User: One isoleucine in the clostridial ribosomal processing cysteine protease Prp meets both the first and second helices of a 75-residue minibinder. What holds this interface together?

Target: MISADLYLSANEEIIGFEFSGHAFFADSGKDIVCAAASVLATTTVNSLELQLDLHNHYTVDEKSGYLKCMLPKDLSQDKFEKAQIILKTLEIGIKSIELNFSQYIKLSHRRWN

Starting binder: SEELLDRSIDRFERAVEENAGRIDRSDINLVAAAMGAFFAAAALIKDPERRERLVRRGVRILERFLEGLRRRLSQ

The two are predicted to dock like this:
């Protein structure tokens, strides 16, 4: 099972995300759900970099199936609003997968301290 | 992050190919979600040569998925 966690601010804005589970970056072709989730997550990381010029915003360990991405605290309001669109698109994509594959992936919302 | 995305696309392509005989209607939503995000990200790439390469990879993945679905329906 893949754990997909969205981190929320006090204002319920998305400020980061985390994917974990050994299957998340697995090389086996058995788990198309895991591969699709990893495309969504890595696309989101890339979009934040290319559209908002973010750097050092993510940590990855492909061997353990781990990816964490956090928005920097000093993000301008313009970039923060654009990041919300990008991150909400990720949320919609994961929910779409979870709809029929809930035994393989679970989306959770967590408050970030 | 370009290399990380490329490896994830490679894994997805292999997964589609290896599951081609088992693809069904529930896989359509999954593929649509992943490829939708992929093509949206590809459209944002300013280098036309890299953008076109990524789009062609995405088209190949869809072709393999549709081939697998067609074989499933003919069984």
């Amino acid at each position: 099972m893949i754990s997909a966690d969205l981190y929320l601010s006090a204002n319920e804005e998305i400020i980061g995300f985390e994917f974990s589970g050994h299957a998340f970056f697995a090389d086996s072709g058995k788990d198309i759900v895991c591969a699709a989730a990893s495309v969504l997550a890595t696309t989101t990381v890339n979009s934040l970099e290319l559209q908002l010029d973010l750097h050092n915003h993510y940590t990855v360990d492909e061997k353990s199936g781990y990816l964490k991405c956090m928005l920097p605290k000093d993000l301008s309001q313009d970039k923060f609003e654009k990041a919300q669109i990008i991150l909400k698109t990720l949320e919609i994509g994961i929910k779409s997968i979870e709809l029929n594959f809930s035994q393989y992936i679970k989306l959770s919302h967590r408050r970030w301290n | 992050s370009e290399e990380l995305l490329d490896r994830s696309i490679d894994r997805f392509e292999r997964a589609v190919e290896e599951n081609a005989g088992r693809i069904d209607r529930s896989d359509i939503n999954l593929v649509a979600a992943a490829m939708g995000a992929f093509f949206a990200a590809a459209a944002l790439i300013k280098d036309p040569e890299r953008r076109e390469r990524l789009v062609r990879r995405g088209v190949r993945i869809l072709e393999r998925f549709l081939e697998g679905l067609r074989r499933r329906l003919s069984q």

Model: That residue, Ile32, begins a target helix that continues through Ala36, Val39 and Thr42. The binder's first helix lies along it, while the second also reaches the target's Ile97 and Phe101. Every structure and binding outcome here is a computational prediction, with no measurement behind it. Each variant is compared with the parent sequence, meaning the best design so far.

User: Binder Leu5, in the first helix, rests against the target's Thr42, Thr43 and Asn46. What does L5K do?

Model: The modelled interface deteriorates, and the binder has no reliable placement. A charged tip may suit this uncharged patch less than leucine does.

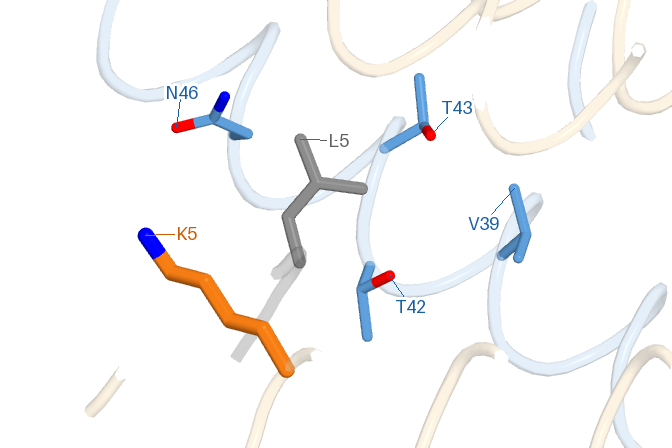
L5K laid onto the parent's pose, with the old side chain gray, the new one orange, and target Val39, Thr42, Thr43 and Asn46 blue. Only one of the repeated predictions is pictured each time, with dashes for its possible hydrogen bonds; only those that persist from model to model count as bonds in the text.

User: Binder Arg11 touches target Phe25, hydrogen-bonds to its backbone, and forms salt bridges with Asp27 and Glu62. What about R11A?

Model: It is predicted to be damaging. The pose is uncertain, but alanine probably lacks the reach and charge those interactions need.

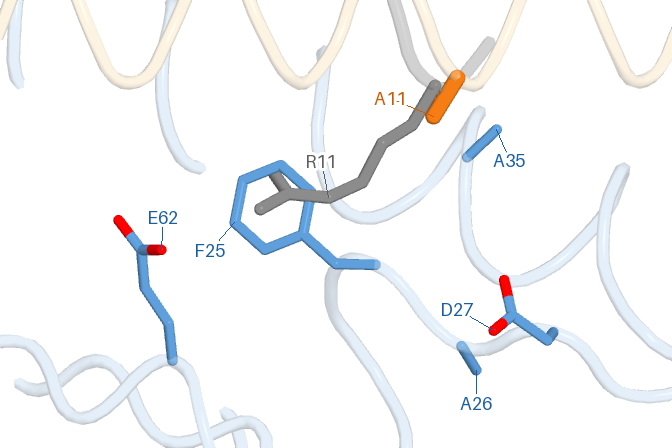
R11A with target Phe25, Ala26, Asp27, Ala35 and Glu62.

User: In the second helix, binder Ala34 sits against target Ala36. How does A34F fare?

Model: The modelled interface deteriorates, with no dependable pose. There may be too little room between the helices for a ring.

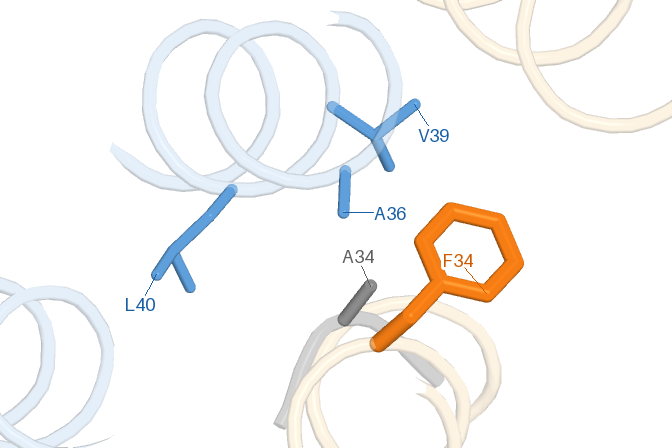
A34F with target Ala36, Val39 and Leu40.

User: Binder Phe12 covers target Ile32, Ala35, Ala36 and Val39, and binder Ser26 touches target Phe101. What if F12V and S26I come together?

Model: The pair is predicted to be damaging and leaves the placement unresolved. Valine would plausibly cover less of that hydrophobic patch, though either mutation could be responsible.

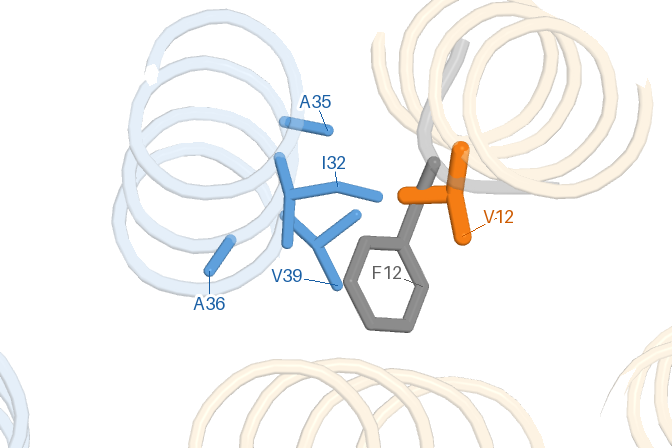
F12V with target Ile32, Ala35, Ala36 and Val39.

User: And A34N, at the binder alanine facing target Ala36?

Model: Here too the modelled interface deteriorates and no trustworthy pose emerges. Asparagine and phenylalanine differ in polarity but are both larger than alanine, which suggests a size limit.

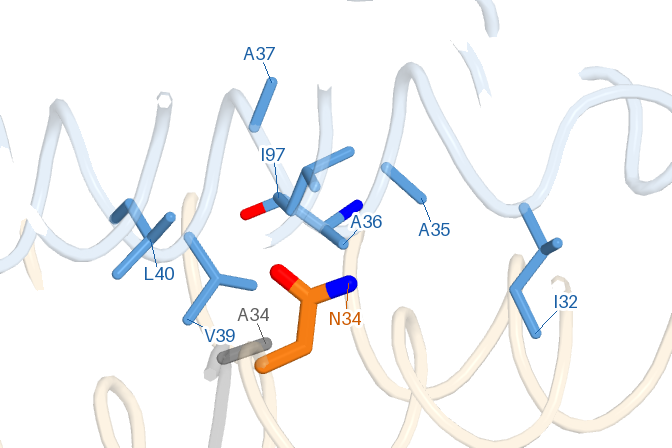
A34N laid onto the parent's pose, with target Ile32, Ala35, Ala36, Ala37, Val39, Leu40 and Ile97.

User: Binder Leu30 nestles among target Ile32, Val33, Ala36, Ile97 and Phe101, while Arg64, in the binder's third helix, makes no lasting target contact. What do L30M and R64K do?

Model: The modelled interface improves, and both mutations enter the parent sequence. Met30 keeps the same neighbours, and binder Ala33 now meets target Gly93. Flexible methionine may fit this hydrophobic pocket more comfortably. Lys64 still has no steady partner on the target, but its contribution cannot be separated out.

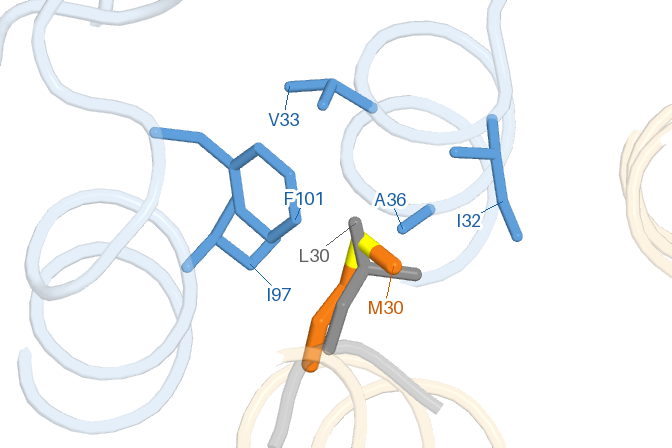
L30M with target Ile32, Val33, Ala36, Ile97 and Phe101.

User: In this parent sequence, binder Arg11 leans on target Phe25. What follows from R11E?

Model: It is predicted to be severely damaging, with no reliable pose. Glutamate may be repelled by the target's Asp27 and Glu62, which pair with arginine in the starting design.

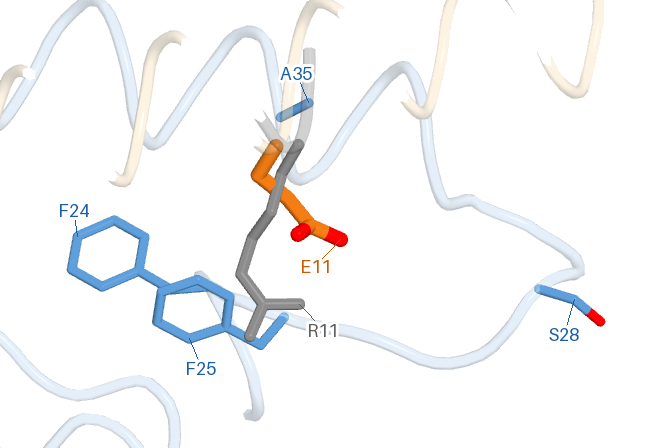
R11E with target Phe24, Phe25, Ser28 and Ala35.

User: Binder Leu44 ends the second helix, against target Leu50 and Gln51. What about L44V?

Model: The modelled interface deteriorates. Valine keeps Gln51 but loses Leu50, probably because it is too short to reach that hydrophobic partner.

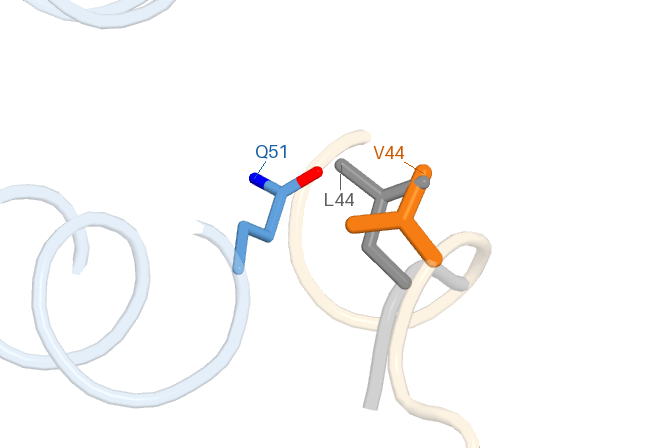
L44V with target Gln51, the old binder laid onto the new pose.

User: What if R11P replaces the binder arginine beside target Phe25?

Model: The modelled interface deteriorates sharply, and the pose is uncertain. Proline removes the long, positive side chain and probably also disturbs the middle of the first helix.

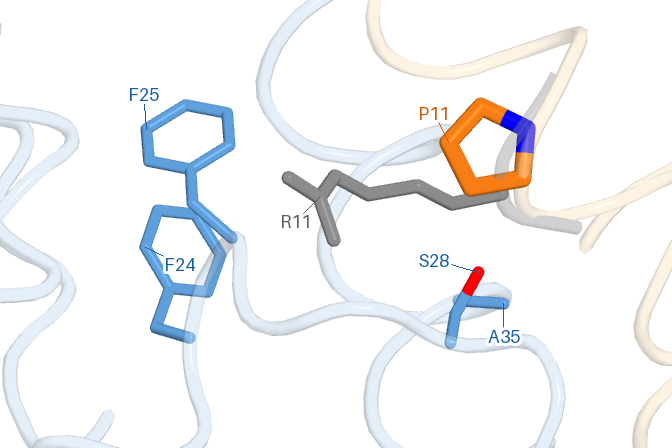
R11P with target Phe24, Phe25, Ser28 and Ala35.

User: Binder Asp27, early in the second helix, only grazes target Phe101. Does D27S matter?

Model: It is predicted to be highly advantageous and is carried forward. Serine also just brushes Phe101, while binder Asn19 gains a hydrogen bond to the backbone of target Lys30. Removing a charge beside a hydrophobic surface may help, but the local contacts do not explain so large a gain.

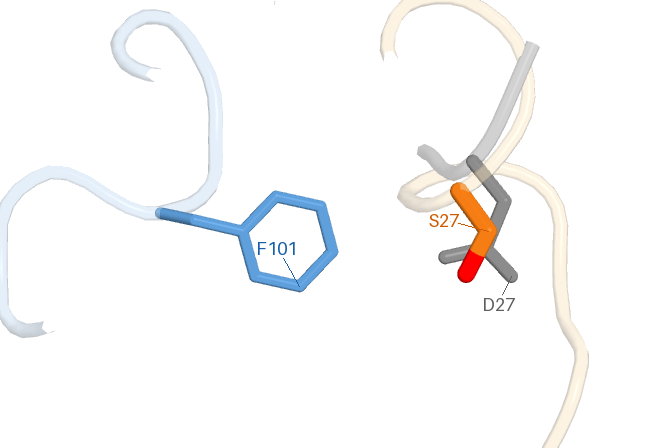
D27S with target Phe101.

User: Nearby, binder Asn29 lies against target Ser96. What does N29P do?

Model: The modelled interface improves, so Pro29 joins the parent sequence. It touches target Leu99 as well as Ser96. Its compact, nonpolar ring probably suits that leucine, and helices accept proline more readily near their start.

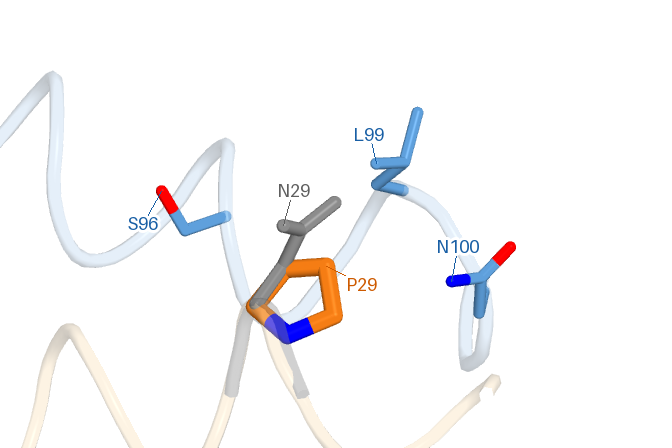
N29P with target Ser96, Leu99 and Asn100.

User: Binder Phe12 still covers target Ile32, Ala35, Ala36 and Val39, and binder Glu18 touches target Lys30. How about F12Y with E18Q?

Model: This variant is predicted to be very damaging. Tyr12 loses Ile32 but keeps the rest, and Gln18 still meets Lys30. The hydroxyl may sit poorly on a nonpolar patch, or losing the negative charge beside lysine may matter; neither effect is isolated.

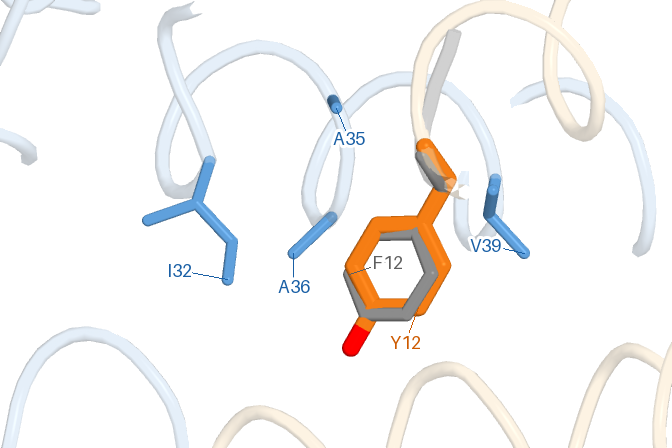
F12Y with target Ile32, Ala35, Ala36 and Val39.

User: And P29Y, where the binder's proline meets target Ser96 and Leu99?

Model: The modelled interface deteriorates greatly. Tyrosine leaves both partners and only skims target Asn100. Binder Leu5 and Phe38 gain contact with target Thr43, and binder Arg50 with target Leu50, but binder Glu18, Asn19 and Arg22 lose interactions with the target loop bearing Phe25 and Lys30. The bulky ring may shift the whole binder.

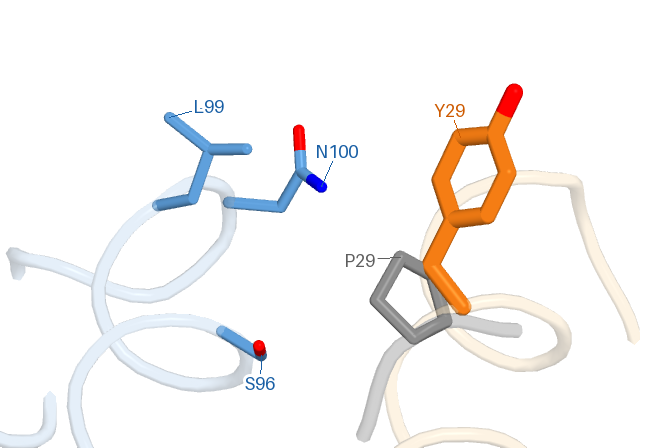
P29Y with target Ser96, Leu99 and Asn100.

User: Binder Ser8 sits against target Ser38, Val39 and Thr42, hydrogen-bonding to the threonine. What happens with S8A?

Model: It is predicted to be tolerated, with no clear gain, so the parent sequence keeps serine. Alanine retains those neighbours without the hydrogen bond, though binder Phe12 slips off target Ile32. Small size may matter more here than the hydroxyl.

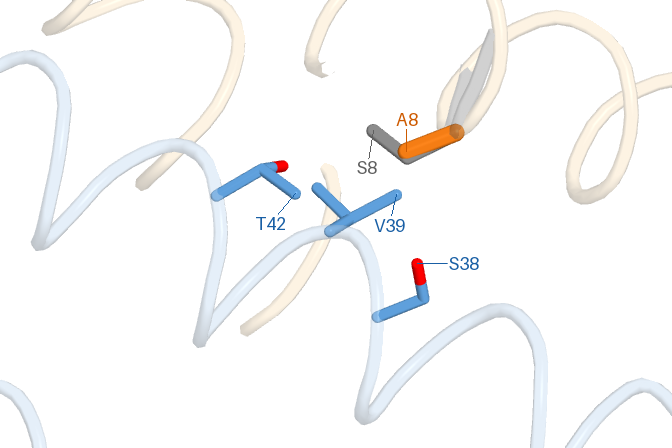
S8A with target Ser38, Val39 and Thr42.

User: Binder Arg11 now forms a salt bridge with target Glu62. What about R11K?

Model: The modelled interface holds roughly level, and arginine stays. Lysine trades the salt bridge for contact with target Ala35. Taken with alanine, glutamate and proline, this suggests that a long, positive side chain matters more than any particular pairing.

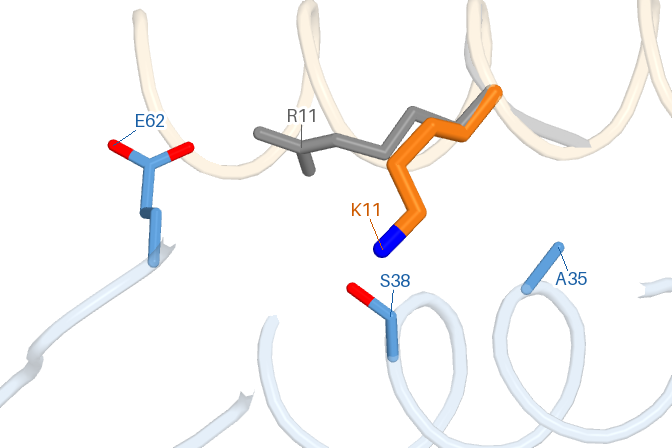
R11K with target Ala35, Ser38 and Glu62.

User: Binder Leu5 now lightly touches target Thr42, Thr43 and Asn46, and binder Ser27 brushes target Phe101. What do L5K and S27Q do together?

Model: They are predicted to be damaging. Lys5 settles against Thr43 and Asn46, and Gln27 against Phe101, but binder Arg7 stops resting on target Glu62, and binder Asn19 and Arg22 lose their hydrogen bonds to the target backbone. L5K alone is unfavorable in the starting design, so it may contribute here; the role of S27Q is unclear.

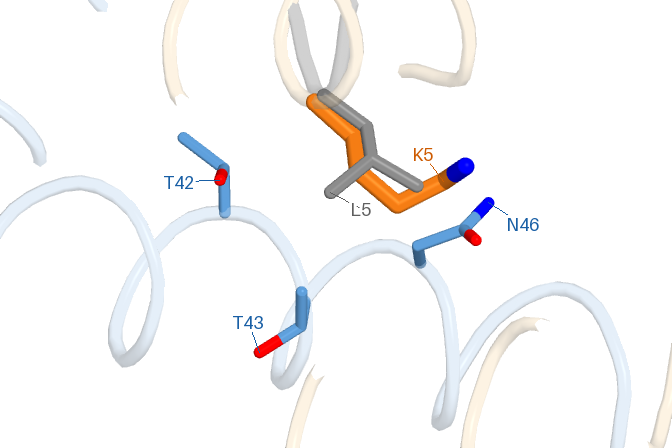
L5K with target Thr42, Thr43 and Asn46.

User: Which design comes out best overall?

Model: The one carrying D27S, N29P, L30M and R64K. Its modelled interface improves greatly on the start and is predicted with confidence.

Final binder: SEELLDRSIDRFERAVEENAGRIDRSSIPMVAAAMGAFFAAAALIKDPERRERLVRRGVRILEKFLEGLRRRLSQ

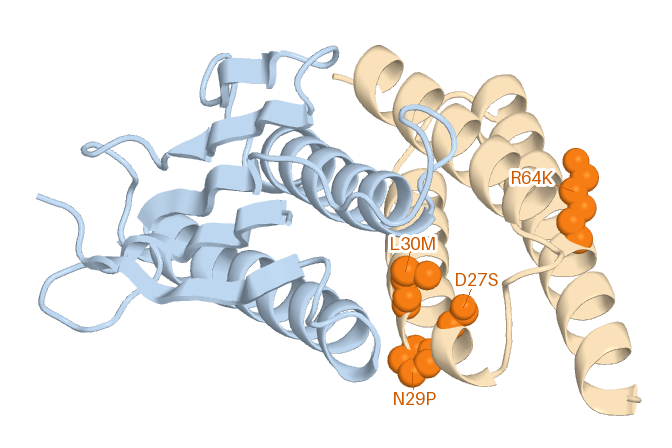
The final complex, with the target pale blue, the binder pale orange, and side chains that differ from the start as orange spheres.

User: So what does this target want from a binder?

Model: On the binder's first helix, the predictions favor a small residue at position 8, arginine or lysine at 11, and leucine over lysine at 5. They also support keeping Phe12 on the target's hydrophobic stretch from Ile32 to Val39, although its replacements appear only alongside other mutations. Binder Asn19 and Arg22 add hydrogen bonds to the backbone of the adjoining target loop.

On the second helix, they favor serine over aspartate at 27, compact proline at 29, alanine at 34 and leucine's reach at 44. Methionine at 30, which arrives together with R64K, appears to suit the pocket between target Ile32 and Phe101. The changes to avoid, by these predictions, are bulk at 29 or 34, a shorter side chain at 44, and alanine or especially glutamate or proline at 11.